Substitutions in an antibody Fv against a bacterial tetratricopeptide repeat protein

The target was a bacterial tetratricopeptide repeat protein: MSVAELYETGFQARCDGKYGYAKMMFESILGQEPNHADAQWQMGLIQGFEGDFDGSIATLQKVVDANPAHIHARYDLGMTQMMLGMDEEACAHFHEVLRQDPSHEKAKQQIAYCG

The starting Fv, with heavy (H:) and light (L:) chains each numbered sequentially, was: VH: EVQLVESGGGLVQPKGSLKLSCAASGFTFSSFLMNWVRQAPGKGLEWVARIESKSKSYATYYADSVKDRFTISRDDSQSMLYLQMNNLKTEDTAMYYCVRTVRNIPDGPPGANVSYWGQGTLVTVSA VL: DIQMTQSTSSLSASLGDRVTISCRASQDISDKLNWYQQKPDGTVKVLIYYASNLQSGVPSRFSGSGSGTDYSLTISNLEQEDIATYFCQQDYNNRWTFGGGTKLEIK

All structures and binding effects described here were computed, and confirming them would take experiments.

1. H:Leu33Val with H:Arg103Leu, when placed in the starting design, shifted predicted binding unfavorably. The first shortened a hydrophobic side chain in CDR-H1, and the second removed a positive charge from CDR-H3. Neither design could be placed reliably on the target, so contacts offered no explanation. The starting design remained the incumbent.

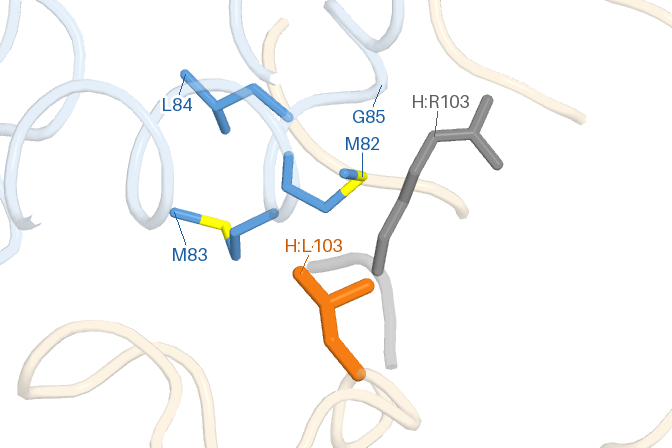
H:Arg103Leu is shown with the old side chain in gray, the new one in orange, and target Met82, Met83, Leu84 and Gly85 in blue. Throughout, dashed lines are the polar contacts of just the one model drawn; the text follows the consensus of the predictions, so the two can differ.

2. H:Phe32Leu with H:Arg103Lys weakened predicted binding. CDR-H1 lost an aromatic ring, while CDR-H3 kept its charge but exchanged a guanidinium group for an amine. The binding geometry stayed uncertain, and neither substitution could be blamed individually. Both were dropped.

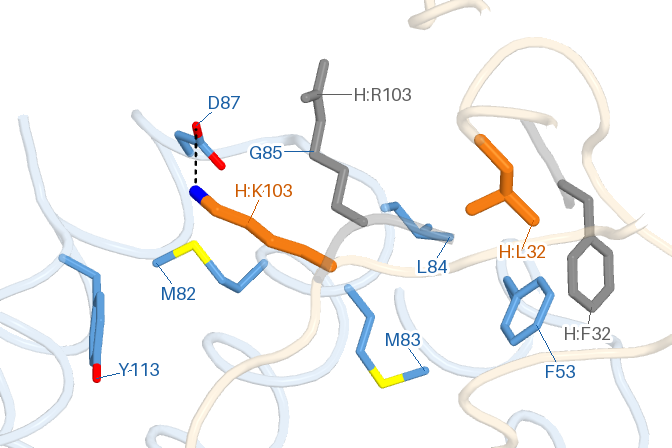
H:Arg103Lys and H:Phe32Leu are shown with target residues including Phe53, Met83, Leu84 and Asp87.

3. Variant H:Val102Trp was modelled as a poorer binder than the incumbent. A bulky indole replaced a small branched side chain in CDR-H3. It may have been hard to accommodate, but there were no dependable contacts to check this against. Valine stayed.

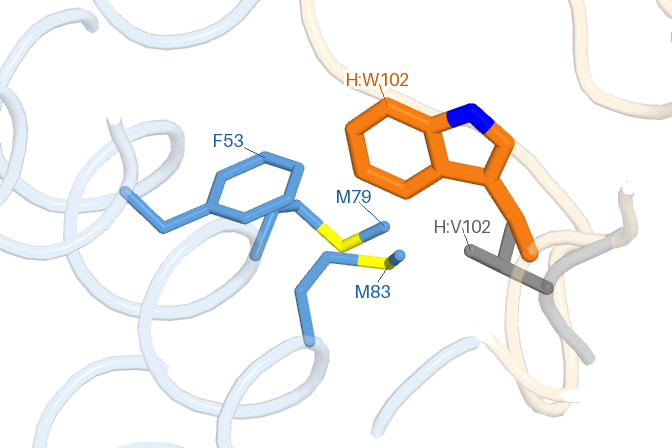
H:Val102Trp is shown near target Phe53, Met79 and Met83, with the old binder superimposed on the new pose.

4. H:Ile105Leu with L:Ser30Val, introduced into the incumbent, left predicted binding about where it was. Moving a side-chain branch in CDR-H3 and making a CDR-L1 position hydrophobic produced no well-defined complex. Neither substitution was carried forward.

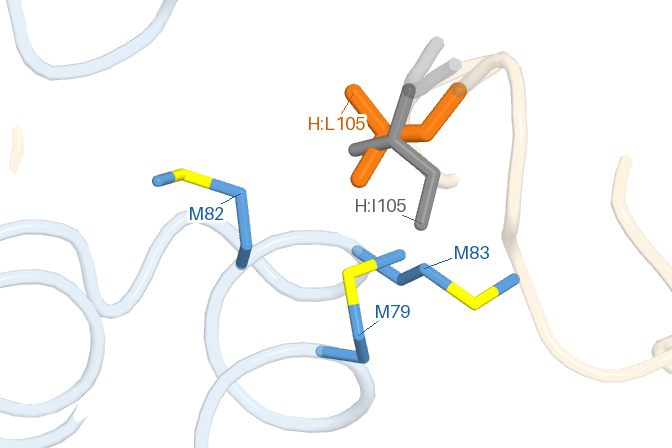
H:Ile105Leu is shown beside target Met79, Met82 and Met83.

5. H:Ser31Arg had essentially no effect on computed binding. With a long, positively charged side chain in place of this small polar one in CDR-H1, the Fv's placement was still unresolved. The incumbent stood.

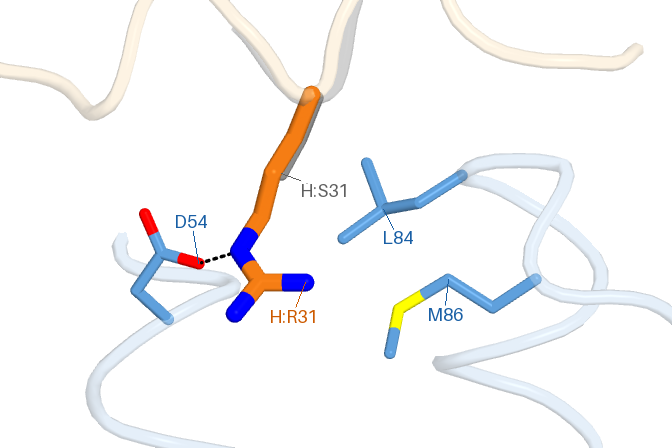
H:Ser31Arg is shown near target Asp54, Leu84 and Met86, with the old binder superimposed on the new pose.

6. Variant H:Lys56Tyr behaved in the predictions as a compromised binder. It exchanged a flexible, charged CDR-H2 side chain for a neutral aromatic one. Without a trustworthy pose for either design, the cause remained open. Lysine was retained.

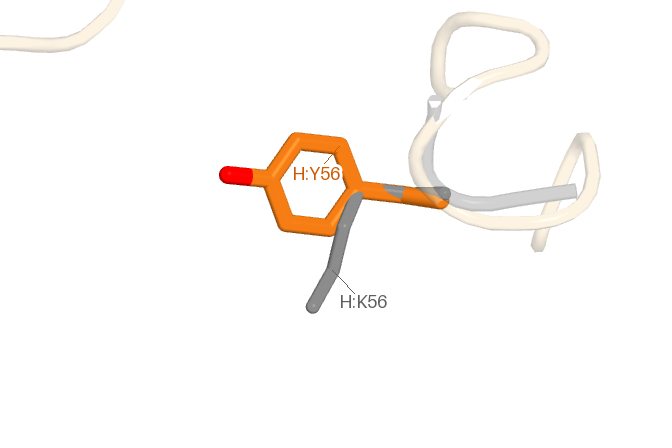
H:Lys56Tyr is shown with the old binder superimposed on the new pose and no target residue near enough to draw.

7. H:Phe32Tyr with H:Pro106Asp, when placed in the incumbent, shifted predicted binding favorably and gave the first well-defined complex. In CDR-H1, H:Tyr32 lay against target Phe53, Asp54 and Leu84 and hydrogen-bonded to Asp54. Tyrosine plausibly suited this mixed patch by offering a ring to the hydrophobic residues and a hydroxyl for polar bonding. In CDR-H3, H:Asp106 only grazed target Gln110, although removing proline may also have freed the backbone. The two contributions could not be separated, and this candidate became the incumbent.

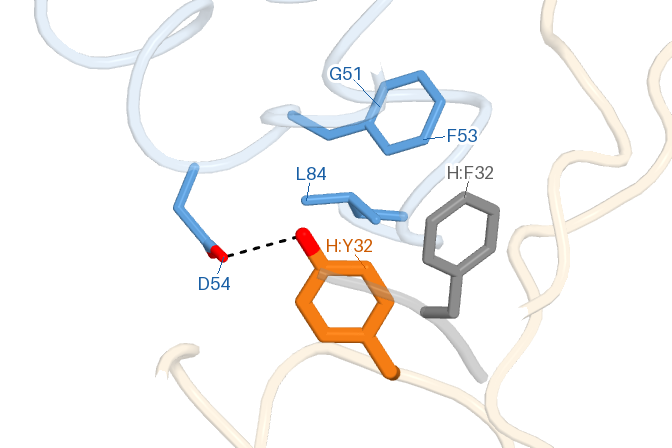
H:Phe32Tyr is shown with target Gly51, Phe53, Asp54 and Leu84.

8. H:Phe27Lys greatly weakened predicted binding. This CDR-H1 phenylalanine had made only marginal contact with target Asp54, yet with lysine the complex was no longer well defined, despite that nearby negative charge. So slight a contact hardly explained the loss; the ring may instead have supported the loop's shape. The candidate was discarded.

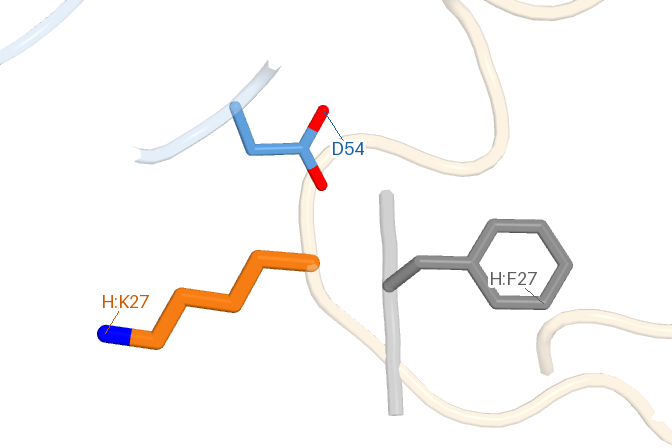
H:Phe27Lys is shown with target Asp54.

9. Variant H:Ile105Val was modelled as a much improved binder. Isoleucine at this CDR-H3 position had rested against target Met83, whereas valine met Met79, Met82 and Met83. Meanwhile, H:Pro110 left target Phe49 for Met79, Thr80 and Met83. The shorter hydrophobic side chain may have let the loop settle more comfortably against this methionine-rich helix. The candidate became the incumbent.

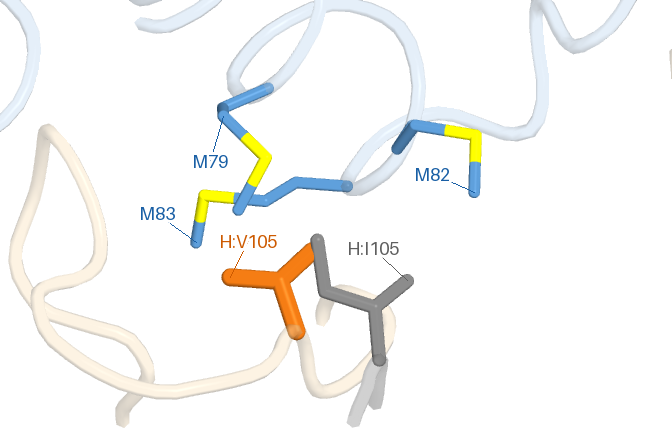
H:Ile105Val is shown with target Met79, Met82 and Met83.

10. H:Arg103Lys with L:Ser56His, introduced into the incumbent, shifted predicted binding sharply for the worse. Lysine kept arginine's backbone hydrogen bond and packing with target Met83, but lost the contact with Gly85 and the hydrogen bond to the Leu84 backbone. In CDR-L2, histidine touched target Tyr19 as serine had. CDR-H3 also rearranged, with H:Pro110 returning from the methionine-rich helix to target Phe49. The lost contacts suggested that charge alone could not replace arginine's guanidinium, although histidine might have shared the blame. Neither substitution was kept.

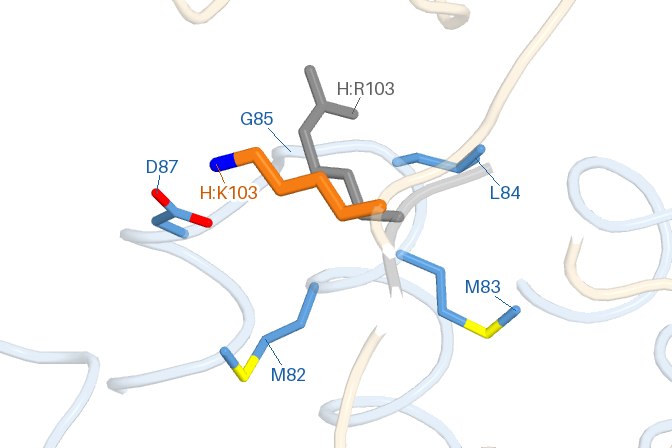
H:Arg103Lys is shown with target Met82, Met83, Leu84, Gly85 and Asp87.

11. H:Gly108Val with H:Ala112Met improved predicted binding. Both added hydrophobic bulk to CDR-H3. Glycine had made no consistent contact, while H:Val108 reached target Met83. Alanine had touched target Phe49 and shared a backbone hydrogen bond with Gly48; H:Met112 gave up that bond but spanned target Phe49, Phe53 and Met83. Elsewhere, H:Tyr32 gained hydrogen bonds to the backbone of target Phe53 and Asp54, and H:Ser31 came against that aspartate. H:Val105 lost target Met79, and H:Pro110 lost target Met79 and Thr80. Fuller coverage of the hydrophobic patch probably outweighed these losses, though neither substitution was tested alone. Both entered the incumbent.

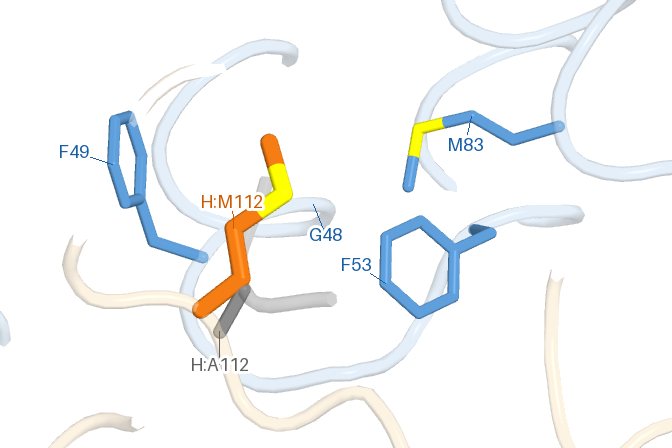
H:Ala112Met is shown with target Gly48, Phe49, Phe53 and Met83.

12. The variant combining H:Thr28His and H:Val105Ile was modelled as a severely compromised binder. In the incumbent, H:Thr28 of CDR-H1 hydrogen-bonded to target Asp54, and H:Val105 lay against target Met82 and Met83. The candidate had no reliable pose. The result agreed with the earlier preference for valine over isoleucine, but losing threonine's hydroxyl could also have contributed. The incumbent stood.

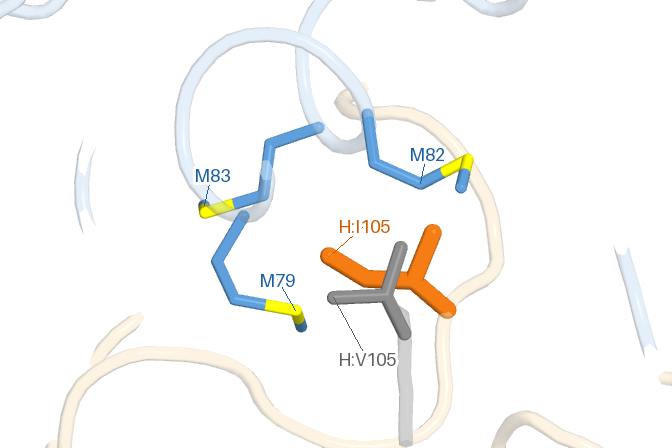
H:Val105Ile is shown with target Met79, Met82 and Met83.

13. H:Tyr32Phe with H:Val105Ile, when placed in the incumbent, caused a large unfavorable shift in predicted binding. Phenylalanine still met target Phe53 and Leu84, but lost the packing with Asp54 and all of tyrosine's hydrogen bonds to the target. The bonds from H:Ser55 and H:Arg100 to the target backbone at Leu84 and Gly51, respectively, also disappeared. Isoleucine touched target Met79 as well as Met82 and Met83, so reaching more methionines did not ensure a better candidate. The missing hydroxyl and the added bulk were both plausible causes. Both substitutions were discarded.

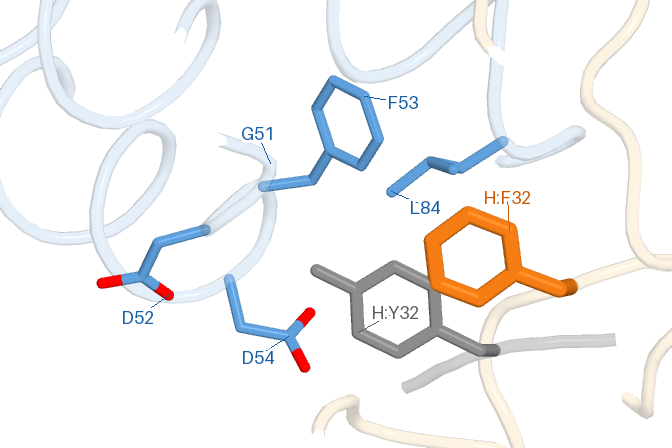
H:Tyr32Phe is shown with target Gly51, Asp52, Phe53, Asp54 and Leu84.

14. H:Tyr32Lys with H:Val114Leu greatly weakened predicted binding. Lysine formed a salt bridge with target Asp54 and still touched Leu84, but lost tyrosine's packing against Phe53 and its bonds to the target backbone. H:Ser31 replaced H:Thr28 as a hydrogen-bond partner of target Asp54, and H:Arg100 lost its bond to target Gly51. In CDR-H3, leucine merely brushed the target, much as valine had. A charge pair apparently could not stand in for tyrosine, although leucine's effect was not isolated. The incumbent was retained.

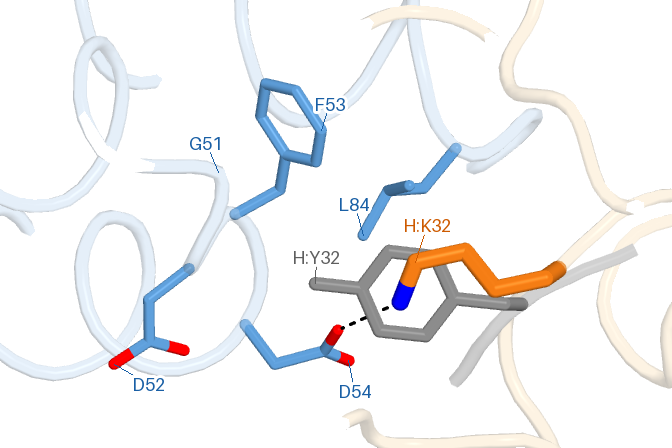
H:Tyr32Lys is shown with target Gly51, Asp52, Phe53, Asp54 and Leu84.

Candidate 11 was the best design overall, with a confidently modelled interface and far better predicted binding than the start. It carried H:Phe32Tyr, H:Ile105Val, H:Pro106Asp, H:Gly108Val and H:Ala112Met.

Its sequence was: VH: EVQLVESGGGLVQPKGSLKLSCAASGFTFSSYLMNWVRQAPGKGLEWVARIESKSKSYATYYADSVKDRFTISRDDSQSMLYLQMNNLKTEDTAMYYCVRTVRNVDDVPPGMNVSYWGQGTLVTVSA VL: DIQMTQSTSSLSASLGDRVTISCRASQDISDKLNWYQQKPDGTVKVLIYYASNLQSGVPSRFSGSGSGTDYSLTISNLEQEDIATYFCQQDYNNRWTFGGGTKLEIK

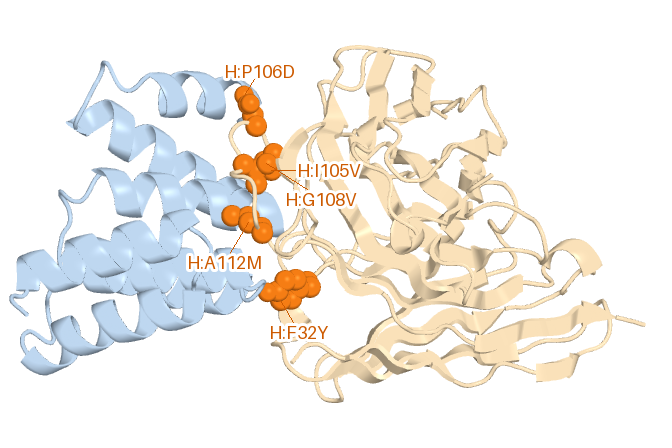
The final complex is shown with the target in pale blue, the binder in pale orange, and side chains that differ from the start as orange spheres.

The predictions favored a heavy-chain interface covering target Phe49, Phe53, Met82 and Met83 with hydrophobic side chains: compact H:Val102, H:Val105 and H:Val108, and the longer, flexible H:Met112. Only H:Val105 had its benefit isolated among the retained substitutions. Beside this patch, they favored a hydroxyl-bearing ring, H:Tyr32, which joined H:Thr28 in hydrogen-bonding to target Asp54. Complementary charges completed the final model, with H:Lys56 and H:Arg103 pairing with target Asp87, and H:Asp107 with target Lys106. H:Asp106 hydrogen-bonded to target Gln110 and Tyr113.

The predictions argued most clearly against replacing H:Phe27 with lysine or enlarging H:Val105 to isoleucine. H:Val102Trp and H:Lys56Tyr were also disfavored, though before a pose was established. Replacements of H:Tyr32, H:Thr28 and H:Arg103 fared poorly too, but always alongside a second substitution.